# Editing an antibody Fv against ribosomal protein bS16

The target is bacterial small ribosomal subunit protein bS16: MVVIRLARGGAKKRPFFNIVAADSRNRRDGRFIERVGYYNPVASGAEKGLVVNTERLAYWEQNGAQLSPTVARLVKQAAKAAA

The starting Fv, with heavy (HC) and light (LC) chains each numbered sequentially, is: VH: EVQLVQSGAEVKKPGASVKVSCKASGYTFTDYSMHWVRQAPGQGLEWIGGIDPDSGKTIYRRKFQGRVTMTADTSTSTVYMELSSLRSEDTAVYYCARDYIFVPDYWGQGTLVTVSS VL: DVQVTQSPSSLSASVGDRVTITCRSSQSAEDEDGLSLLSWYLHKPGKAPQLLIYEVSNRASGVPDRFSGSGSGTDFTLTISSLQPEDFATYYCMQQSGDLQTFGQGTKVEIK

Modelled complex:
């Protein structure tokens, strides 16, 4: 099944999470199908801390992908900030 | 700038109810959940519950289930917490706090509620 | 229910001391996405709590680098490398598990 979840990325000692579409059987931080956004908990200045590609997210949701609970909250936050 | 301004101190008798307000400004009110935390005299911080002001969905700590009601008024950017059947151990300072991505980041100034006979 | 226990309950220290406070949870703080939702707060009487550390080790905006957080799973540590006069306060860890938030009972740091 395809899930939308976080996958850890970024440099050592600088936390960064990709928001990815992945096969639910794959390891959390392993292979994924598509990056649909990111969450940077330590973003500063002009950096955006949370970015979601709403068109690609909508595509995956329409095709039956499920969001992890954490991603669901992040997506809600991103959509409201954009409004 | 983000500000959370709470209603003034309350004195109540056992068995009564209290309704504390928290008015938000400096951000889009419906974008963030609002949580309530209290501190009784000589005690630590105790989470009571939270509300998503966009949906009105609430979550309460089991200890408070049935006695607490949280509501949000999006037209005034205000969250309310009502606690009923008050007891002396409900005497505490009550804080509202904005929840940014799973962490309360901005807090109100606190509201002292005193329950005494 | 998640239970969060801090150690010690209180301590006395002098300006310049290194202070270490521990937080132990009955359940892992790591969620299904690998995000560990453990934060630390400073609280002084008459003031609102202040966020120090979020997601285990990230300092909140404006927090001096003498504050650091570490740990994983069920065990976490707040370290103050050189205690300053403004650091005498009560410190709390908080774990979010699902939709629920649980504070530790607090650690009071007093001047010796």
């Amino acid at each position: 099944m395809v899930v939308i979840r976080l996958a850890r990325g970024g440099a050592k000692k600088r936390p960064f999470f990709n928001i990815v579409a992945a096969d639910s059987r794959n390891r959390r931080d392993g292979r994924f199908i598509e990056r649909v956004g990111y969450y940077n908990p330590v973003a500063s200045g002009a950096e955006k801390g949370l970015v979601v590609n709403t068109e690609r997210l909508a595509y995956w949701e329409q095709n039956g992908a499920q969001l992890s609970p954490t991603v669901a909250r992040l997506v809600k936050q991103a959509a409201k900030a954009a409004a | 700038e983000v500000q959370l301004v709470q209603s003034g101190a309350e004195v109540k008798k056992p068995g009564a109810s209290v309704k504390v307000s928290c008015k938000a400004s400096g951000y889009t009110f419906t974008d963030y959940s609002m949580h309530w935390v209290r501190q009784a005299p000589g005690q630590g911080l105790e989470w009571i519950g939270g509300i998503d002001p966009d949906s009105g969905k609430t979550i309460y700590r089991r200890k408070f289930q049935g006695r607490v009601t949280m509501t949000a008024d999006t037209s005034t950017s205000t969250v309310y917490m009502e606690l009923s059947s008050l007891r002396s151990e409900d005497t505490a300072v009550y804080y509202c706090a904005r929840d940014y991505i799973f962490v309360p980041d901005y807090w109100g100034q606190g509201t002292l509620v005193t329950v005494s006979s | 229910d998640v239970q969060v226990t801090q150690s010690p309950s209180s301590l006395s220290a002098s300006v310049g001391d290194r202070v270490t406070i521990t937080c132990r949870s009955s359940q892992s703080a790591e969620d299904e996405d690998g995000l560990s939702l453990l934060s630390w707060y400073l609280h002084k009487p008459g003031k609102a709590p202040q966020l120090l550390i979020y997601e285990v080790s990230n300092r909140a905006s404006g927090v001096p680098d003498r504050f650091s957080g570490s740990g994983s799973g069920t065990d976490f540590t707040l370290t103050i490398s050189s205690l300053q006069p403004e650091d005498f306060a009560t410190y709390y860890c908080m774990q979010q598990s699902g939709d629920l938030q649980t504070f530790g009972q607090g650690t009071k740091v007093e001047i010796k």

All structures and binding effects described here are computational predictions, not experimental measurements.

## The CDR3 loops and their neighbours

Round 1 introduces HC I101->L + LC Q96->D, and predicted binding is improved. LC Q96 only grazes target R73, whereas the aspartate forms a salt bridge with it, and HC D99 loses its own bridge to that arginine. HC 101 exchanges packing against target Y39 and L74 for packing and a backbone hydrogen bond with Q77. Nearby, LC L35 gains contact with target L6. Either edit could supply the benefit, and both enter the incumbent, the best design so far.

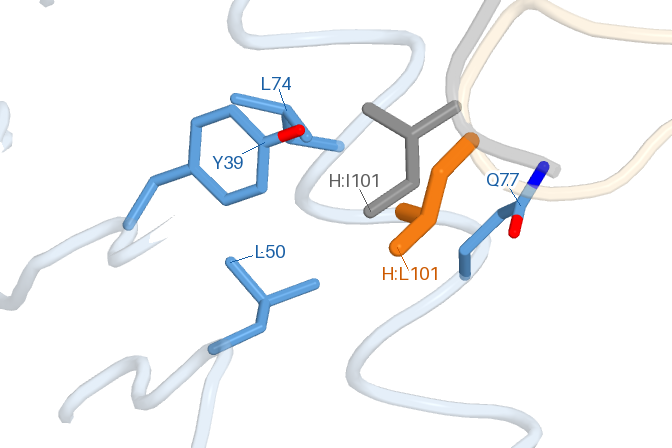
HC I101->L beside target Y39, L50, L74 and Q77, with the old side chain gray, the new one orange and target residues blue. Only one of the repeated predictions is pictured each time, with dashes for its possible hydrogen bonds; the discussion ignores those that don't recur across predictions.

In round 2, HC D54->Q + LC L37->Y + LC E55->F is expected to reduce affinity sharply. In the incumbent, HC D54 rests against target K80, LC L37 brushes target R73, and LC E55 hydrogen-bonds to target Y39. Phenylalanine cannot keep that bond, which may contribute, but the variant has no reliable modelled pose.

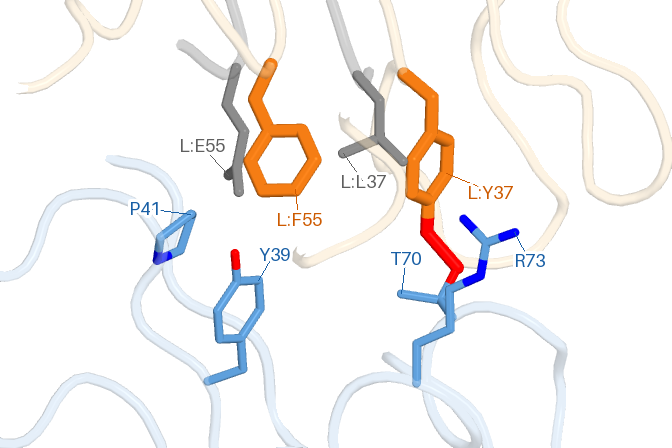
LC E55->F and LC L37->Y near target Y39, P41, T70 and R73.

Round 3, LC D96->Y + LC D99->A, makes the Fv much less likely to bind, by the model. Both CDR-L3 aspartates form salt bridges with target R73. The variant cannot be placed with confidence, plausibly because removing both carboxylates leaves that arginine's charge uncompensated.

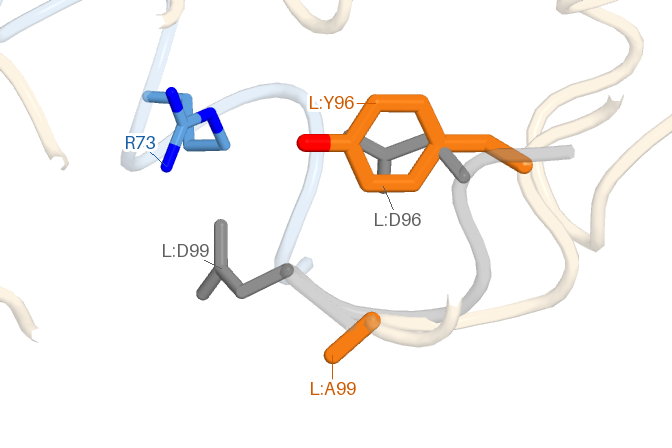
LC D96->Y and LC D99->A around target R73.

Round 4 combines HC D52->E + HC L101->S + LC D33->I and is predicted to destabilize the complex severely. HC D52 pairs with target K76 and K80, and HC L101 lies against target Q77. LC D33 hydrogen-bonds to target S68 and the L6 backbone. The edits lengthen an acid, shrink a nonpolar side chain and remove a hydrogen-bond acceptor. Without a dependable structure, any could be responsible.

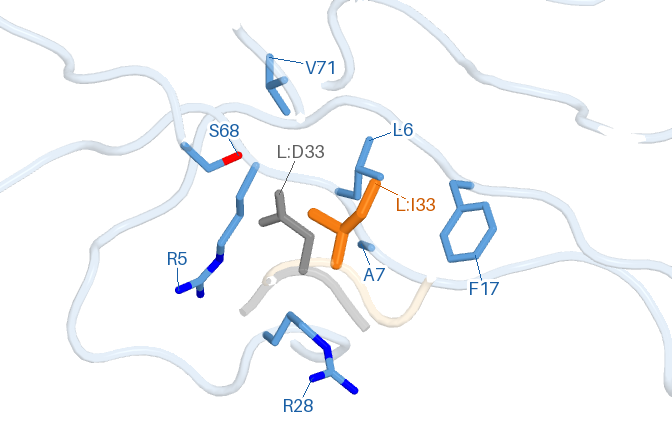
LC D33->I, laid onto the incumbent's pose, near target R5, L6 and S68.

With HC F102->W + LC D31->K in round 5, predicted binding is greatly reduced. HC F102 sits against target T70, R73 and L74, while LC D31 hydrogen-bonds to the same threonine. The new geometry is uncertain, but tryptophan may crowd the site, and lysine brings positive charge toward an already basic surface.

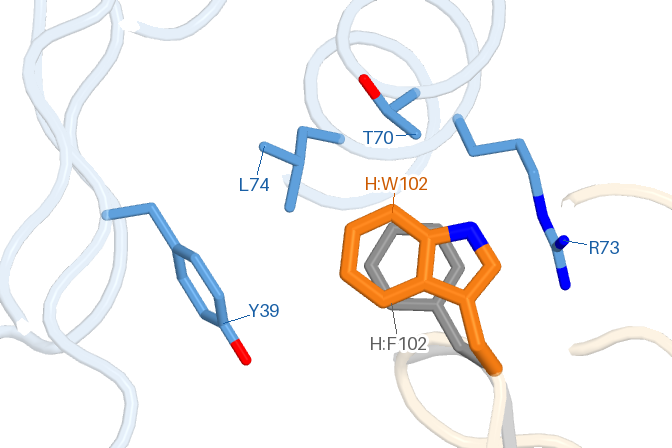
HC F102->W among target Y39, T70, R73 and L74.

Round 6 makes HC D31->N + LC D99->G, which is expected to enhance affinity. HC 31 trades packing against target K80 for glancing contact with K76 and Q77. LC 99 gives up its salt bridge to target R73, and HC D52 loses its bridge to target K80. These losses do not explain the gain, although they suggest that LC D99 is dispensable while LC D96 is present. Both edits join the incumbent.

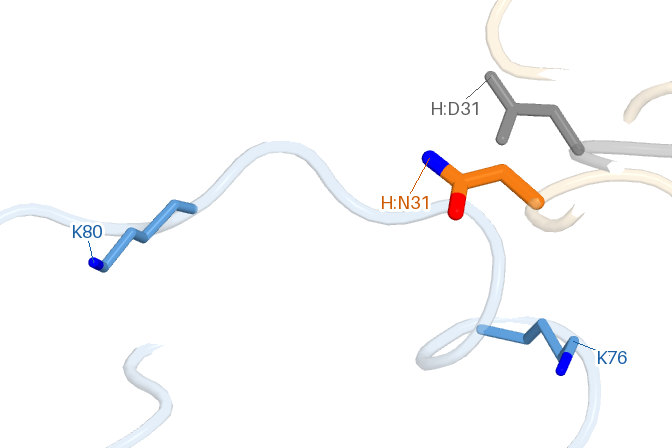
HC D31->N near target K76 and K80.

## Around the target's lysines, arginines and Y39

In round 7, HC D54->F + HC Y100->H + HC F102->E leaves the Fv far less likely to bind, by the model. The incumbent's HC D54 forms a salt bridge with target K76, and HC Y100 just reaches target Q77. No trustworthy pose emerges. Likely costs are the lost bridge and a carboxylate replacing the ring that covers target T70, R73 and L74.

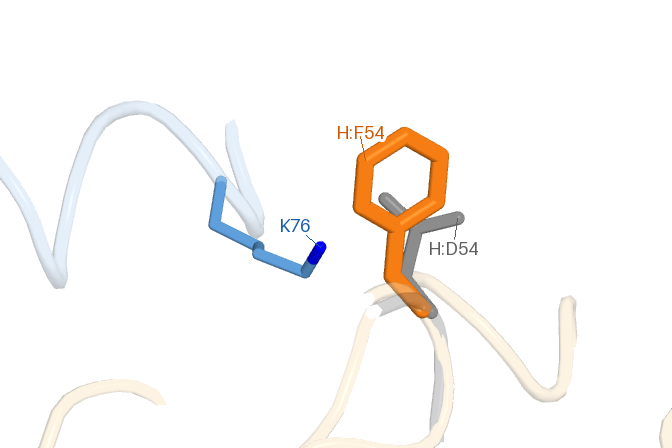
HC D54->F, laid onto the incumbent's pose, beside target K76.

Round 8 applies LC E32->Y + LC D33->L + LC G34->P, and predicted binding is strongly reduced. In this stretch of CDR-L1, E32 and G34 make only marginal contact, but D33 lies against target R5 and L6 and hydrogen-bonds to S68. Leucine, like isoleucine earlier, cannot make that side-chain bond, and proline may distort the loop. The model offers no firm pose to distinguish these explanations.

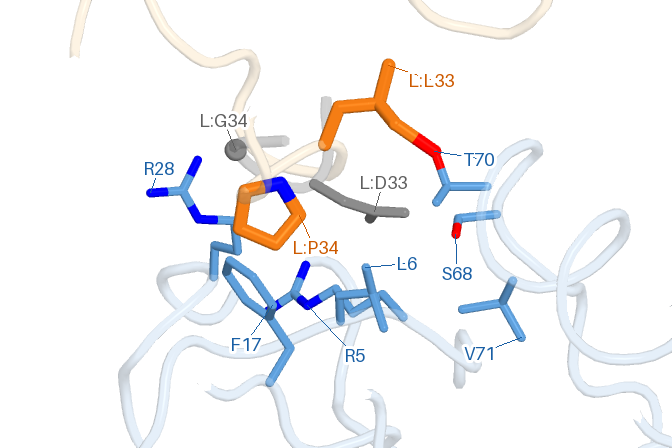
LC D33->L and LC G34->P near target R5, L6, F17, R28 and S68.

The round 9 pair, LC Y54->V + LC D96->W, is predicted to destabilize the complex greatly. Framework residue LC Y54 rests on target P41 and hydrogen-bonds to its backbone, while LC D96 pairs with target R73. The variant's placement is unresolved, but neither new side chain can reproduce those polar interactions.

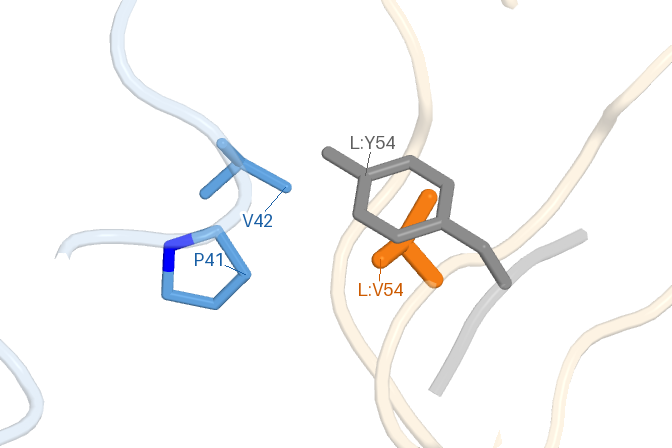
LC Y54->V beside target P41 and V42.

Round 10 tests HC Y100->D + LC G98->D, which is expected to reduce affinity. HC 100 loses its light contact with target Q77, and LC D98 skims target P69 and R73 without forming a salt bridge. Hydrogen bonding to target Q77 shifts from HC D99 and L101 to HC N31, and HC D52 regains its bridge to target K80. The contact changes are mixed, but neither added acid finds a partner to offset its likely desolvation cost.

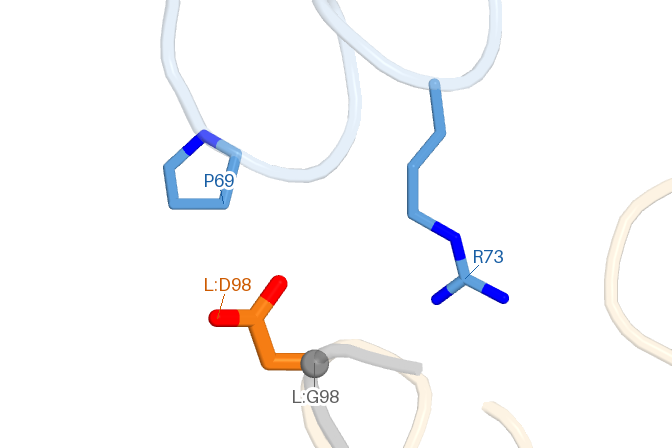
LC G98->D near target P69 and R73.

## CDR-H3 and the target helix

For round 11, HC D52->T + HC L101->I + HC F102->I, predicted binding is much reduced. Threonine cannot preserve the salt bridge from HC D52 to target K76. Adjacent beta-branched isoleucines may also disturb the loop's backbone hydrogen bond to target Q77 and fit poorly against T70, R73 and L74. This remains inference, since no convincing pose is obtained.

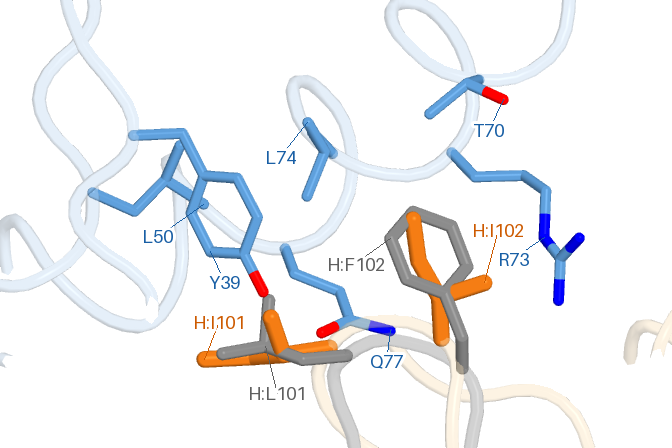
HC F102->I and HC L101->I among target Y39, T70, R73, L74 and Q77.

Round 12 brings HC D99->K + HC L101->I + LC D96->Q and is expected to reduce affinity substantially. HC 99 and HC 101 both lose hydrogen bonds to target Q77, although the isoleucine packs against L74 and Q77. LC 96 loses its salt bridge to target R73. The variant undoes round 1 and adds a lysine that finds no stable contact, so either the reversions or the charge reversal could account for the drop.

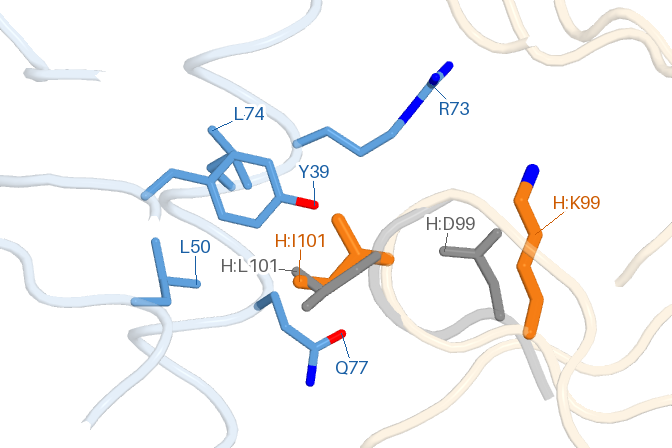
HC L101->I and HC D99->K near target Y39, R73, L74 and Q77.

## Flanking loops and framework

After LC G34->E + LC L35->K in round 13, the Fv is far less likely to bind, by the model. LC L35 covers the aromatic target residues F17 and Y39, and LC G34 lies at the edge of target F17 and R28. Charged side chains probably suit this patch poorly, and the loop may need glycine's flexibility. The new contacts cannot be assigned reliably.

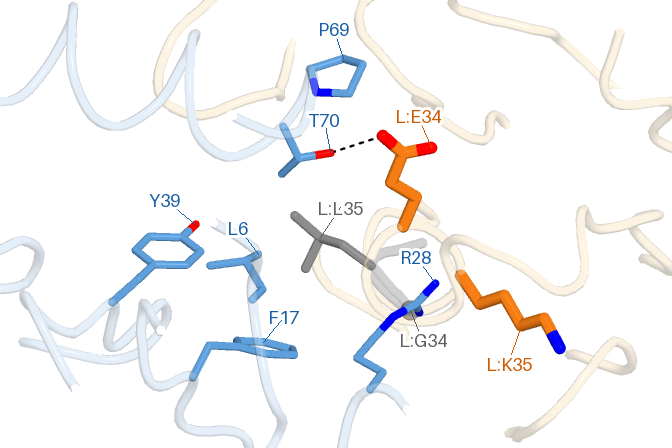
LC L35->K and LC G34->E near target L6, F17, R28 and Y39.

Round 14, HC T30->E + HC D54->E + LC E32->Q, leaves predicted binding essentially unchanged. HC E54 retains the salt bridge to target K76, suggesting that either acid serves here. HC 30 still only grazes that lysine, and LC 32 keeps its faint contact with target R28 and P69. The incumbent stays.

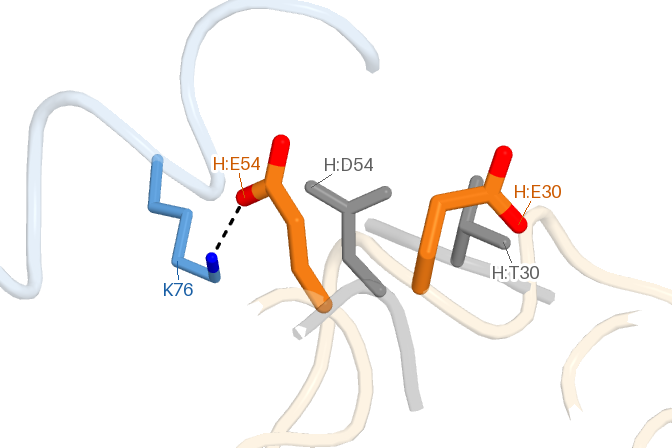
HC D54->E and HC T30->E beside target K76.

In round 15, HC T30->W + LC Y54->L is predicted to destabilize the complex. The tryptophan loses threonine's slight contact with target K76. Leucine still packs against target P41 but cannot hydrogen-bond to its backbone, and neighbouring LC E55 loses its hold on target Y39. Extra CDR-H3 packing against target Y39, G49 and L50 apparently fails to compensate.

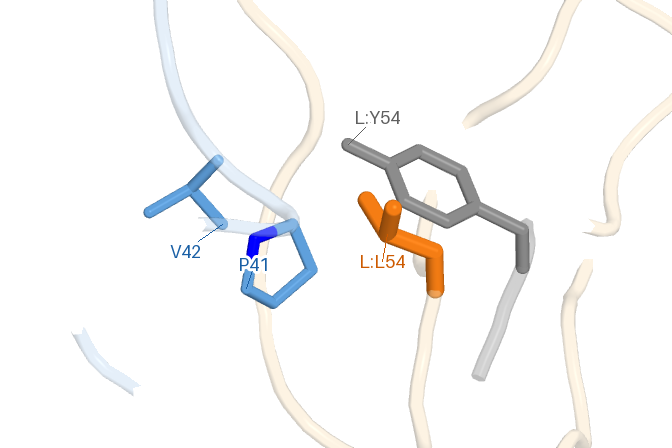
LC Y54->L beside target P41 and V42.

Round 16 introduces HC K57->G + HC D99->N + LC Q101->Y, which is predicted to stabilize the complex. HC 57 has no persistent contact before or after, HC 99 loses its hydrogen bond to target Q77, and LC Y101 newly brushes target R73. The benefit may be indirect. HC N31 gains a backbone hydrogen bond to target Q77 as HC L101 loses one, HC Y100 settles against that glutamine, and HC D52 bridges to target K80. No single edit can be credited, and all three are carried forward.

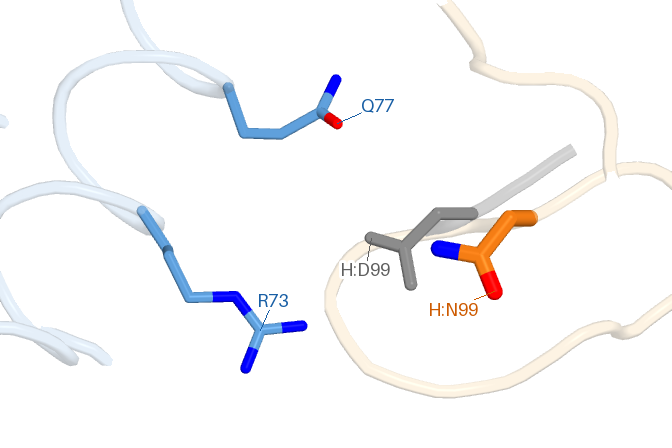
HC D99->N near target R73 and Q77.

## The whole interface

The best design combines the edits of rounds 1, 6 and 16, and its predicted binding is greatly improved over the start.

Its sequence is: VH: EVQLVQSGAEVKKPGASVKVSCKASGYTFTNYSMHWVRQAPGQGLEWIGGIDPDSGGTIYRRKFQGRVTMTADTSTSTVYMELSSLRSEDTAVYYCARNYLFVPDYWGQGTLVTVSS VL: DVQVTQSPSSLSASVGDRVTITCRSSQSAEDEDGLSLLSWYLHKPGKAPQLLIYEVSNRASGVPDRFSGSGSGTDFTLTISSLQPEDFATYYCMQDSGGLYTFGQGTKVEIK

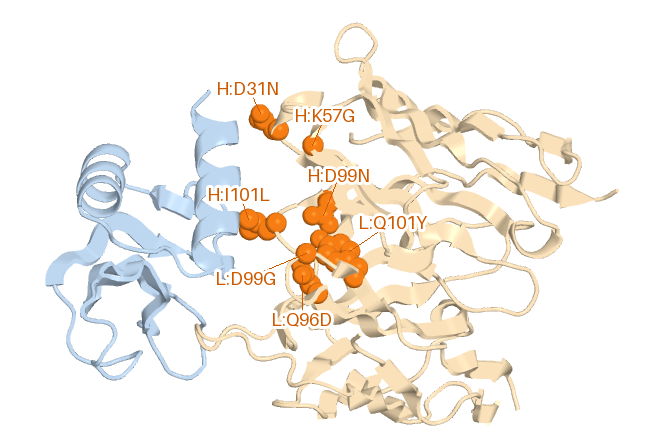
The final complex, with the target pale blue, the binder pale orange and side chains that differ from the start as orange spheres.

The predictions favor a nonpolar centre bordered by well-placed acids. In the confidently modelled final interface, HC L101 and F102 cover target Y39 and L74, and LC L35 covers target F17. Around them, LC D96 pairs with target R73, LC E30 with target R28, and HC D52 and D54 with target K80.

They also favor keeping hydrogen-bonding side chains: LC D31 for target T70, LC D33 for target S68 and the L6 backbone, LC Y54 for the target P41 backbone, and LC E55 for target Y39.

Negative charge alone is not rewarded, since the best design has neutral residues at HC 31, HC 99 and LC 99. Because every round combines edits, advice on single positions is tentative. Still, the predictions argue against unpaired new acids, charges at HC 102 or LC 35, and hydrophobic replacements that remove the polar contacts of LC 33, 54, 55 or 96.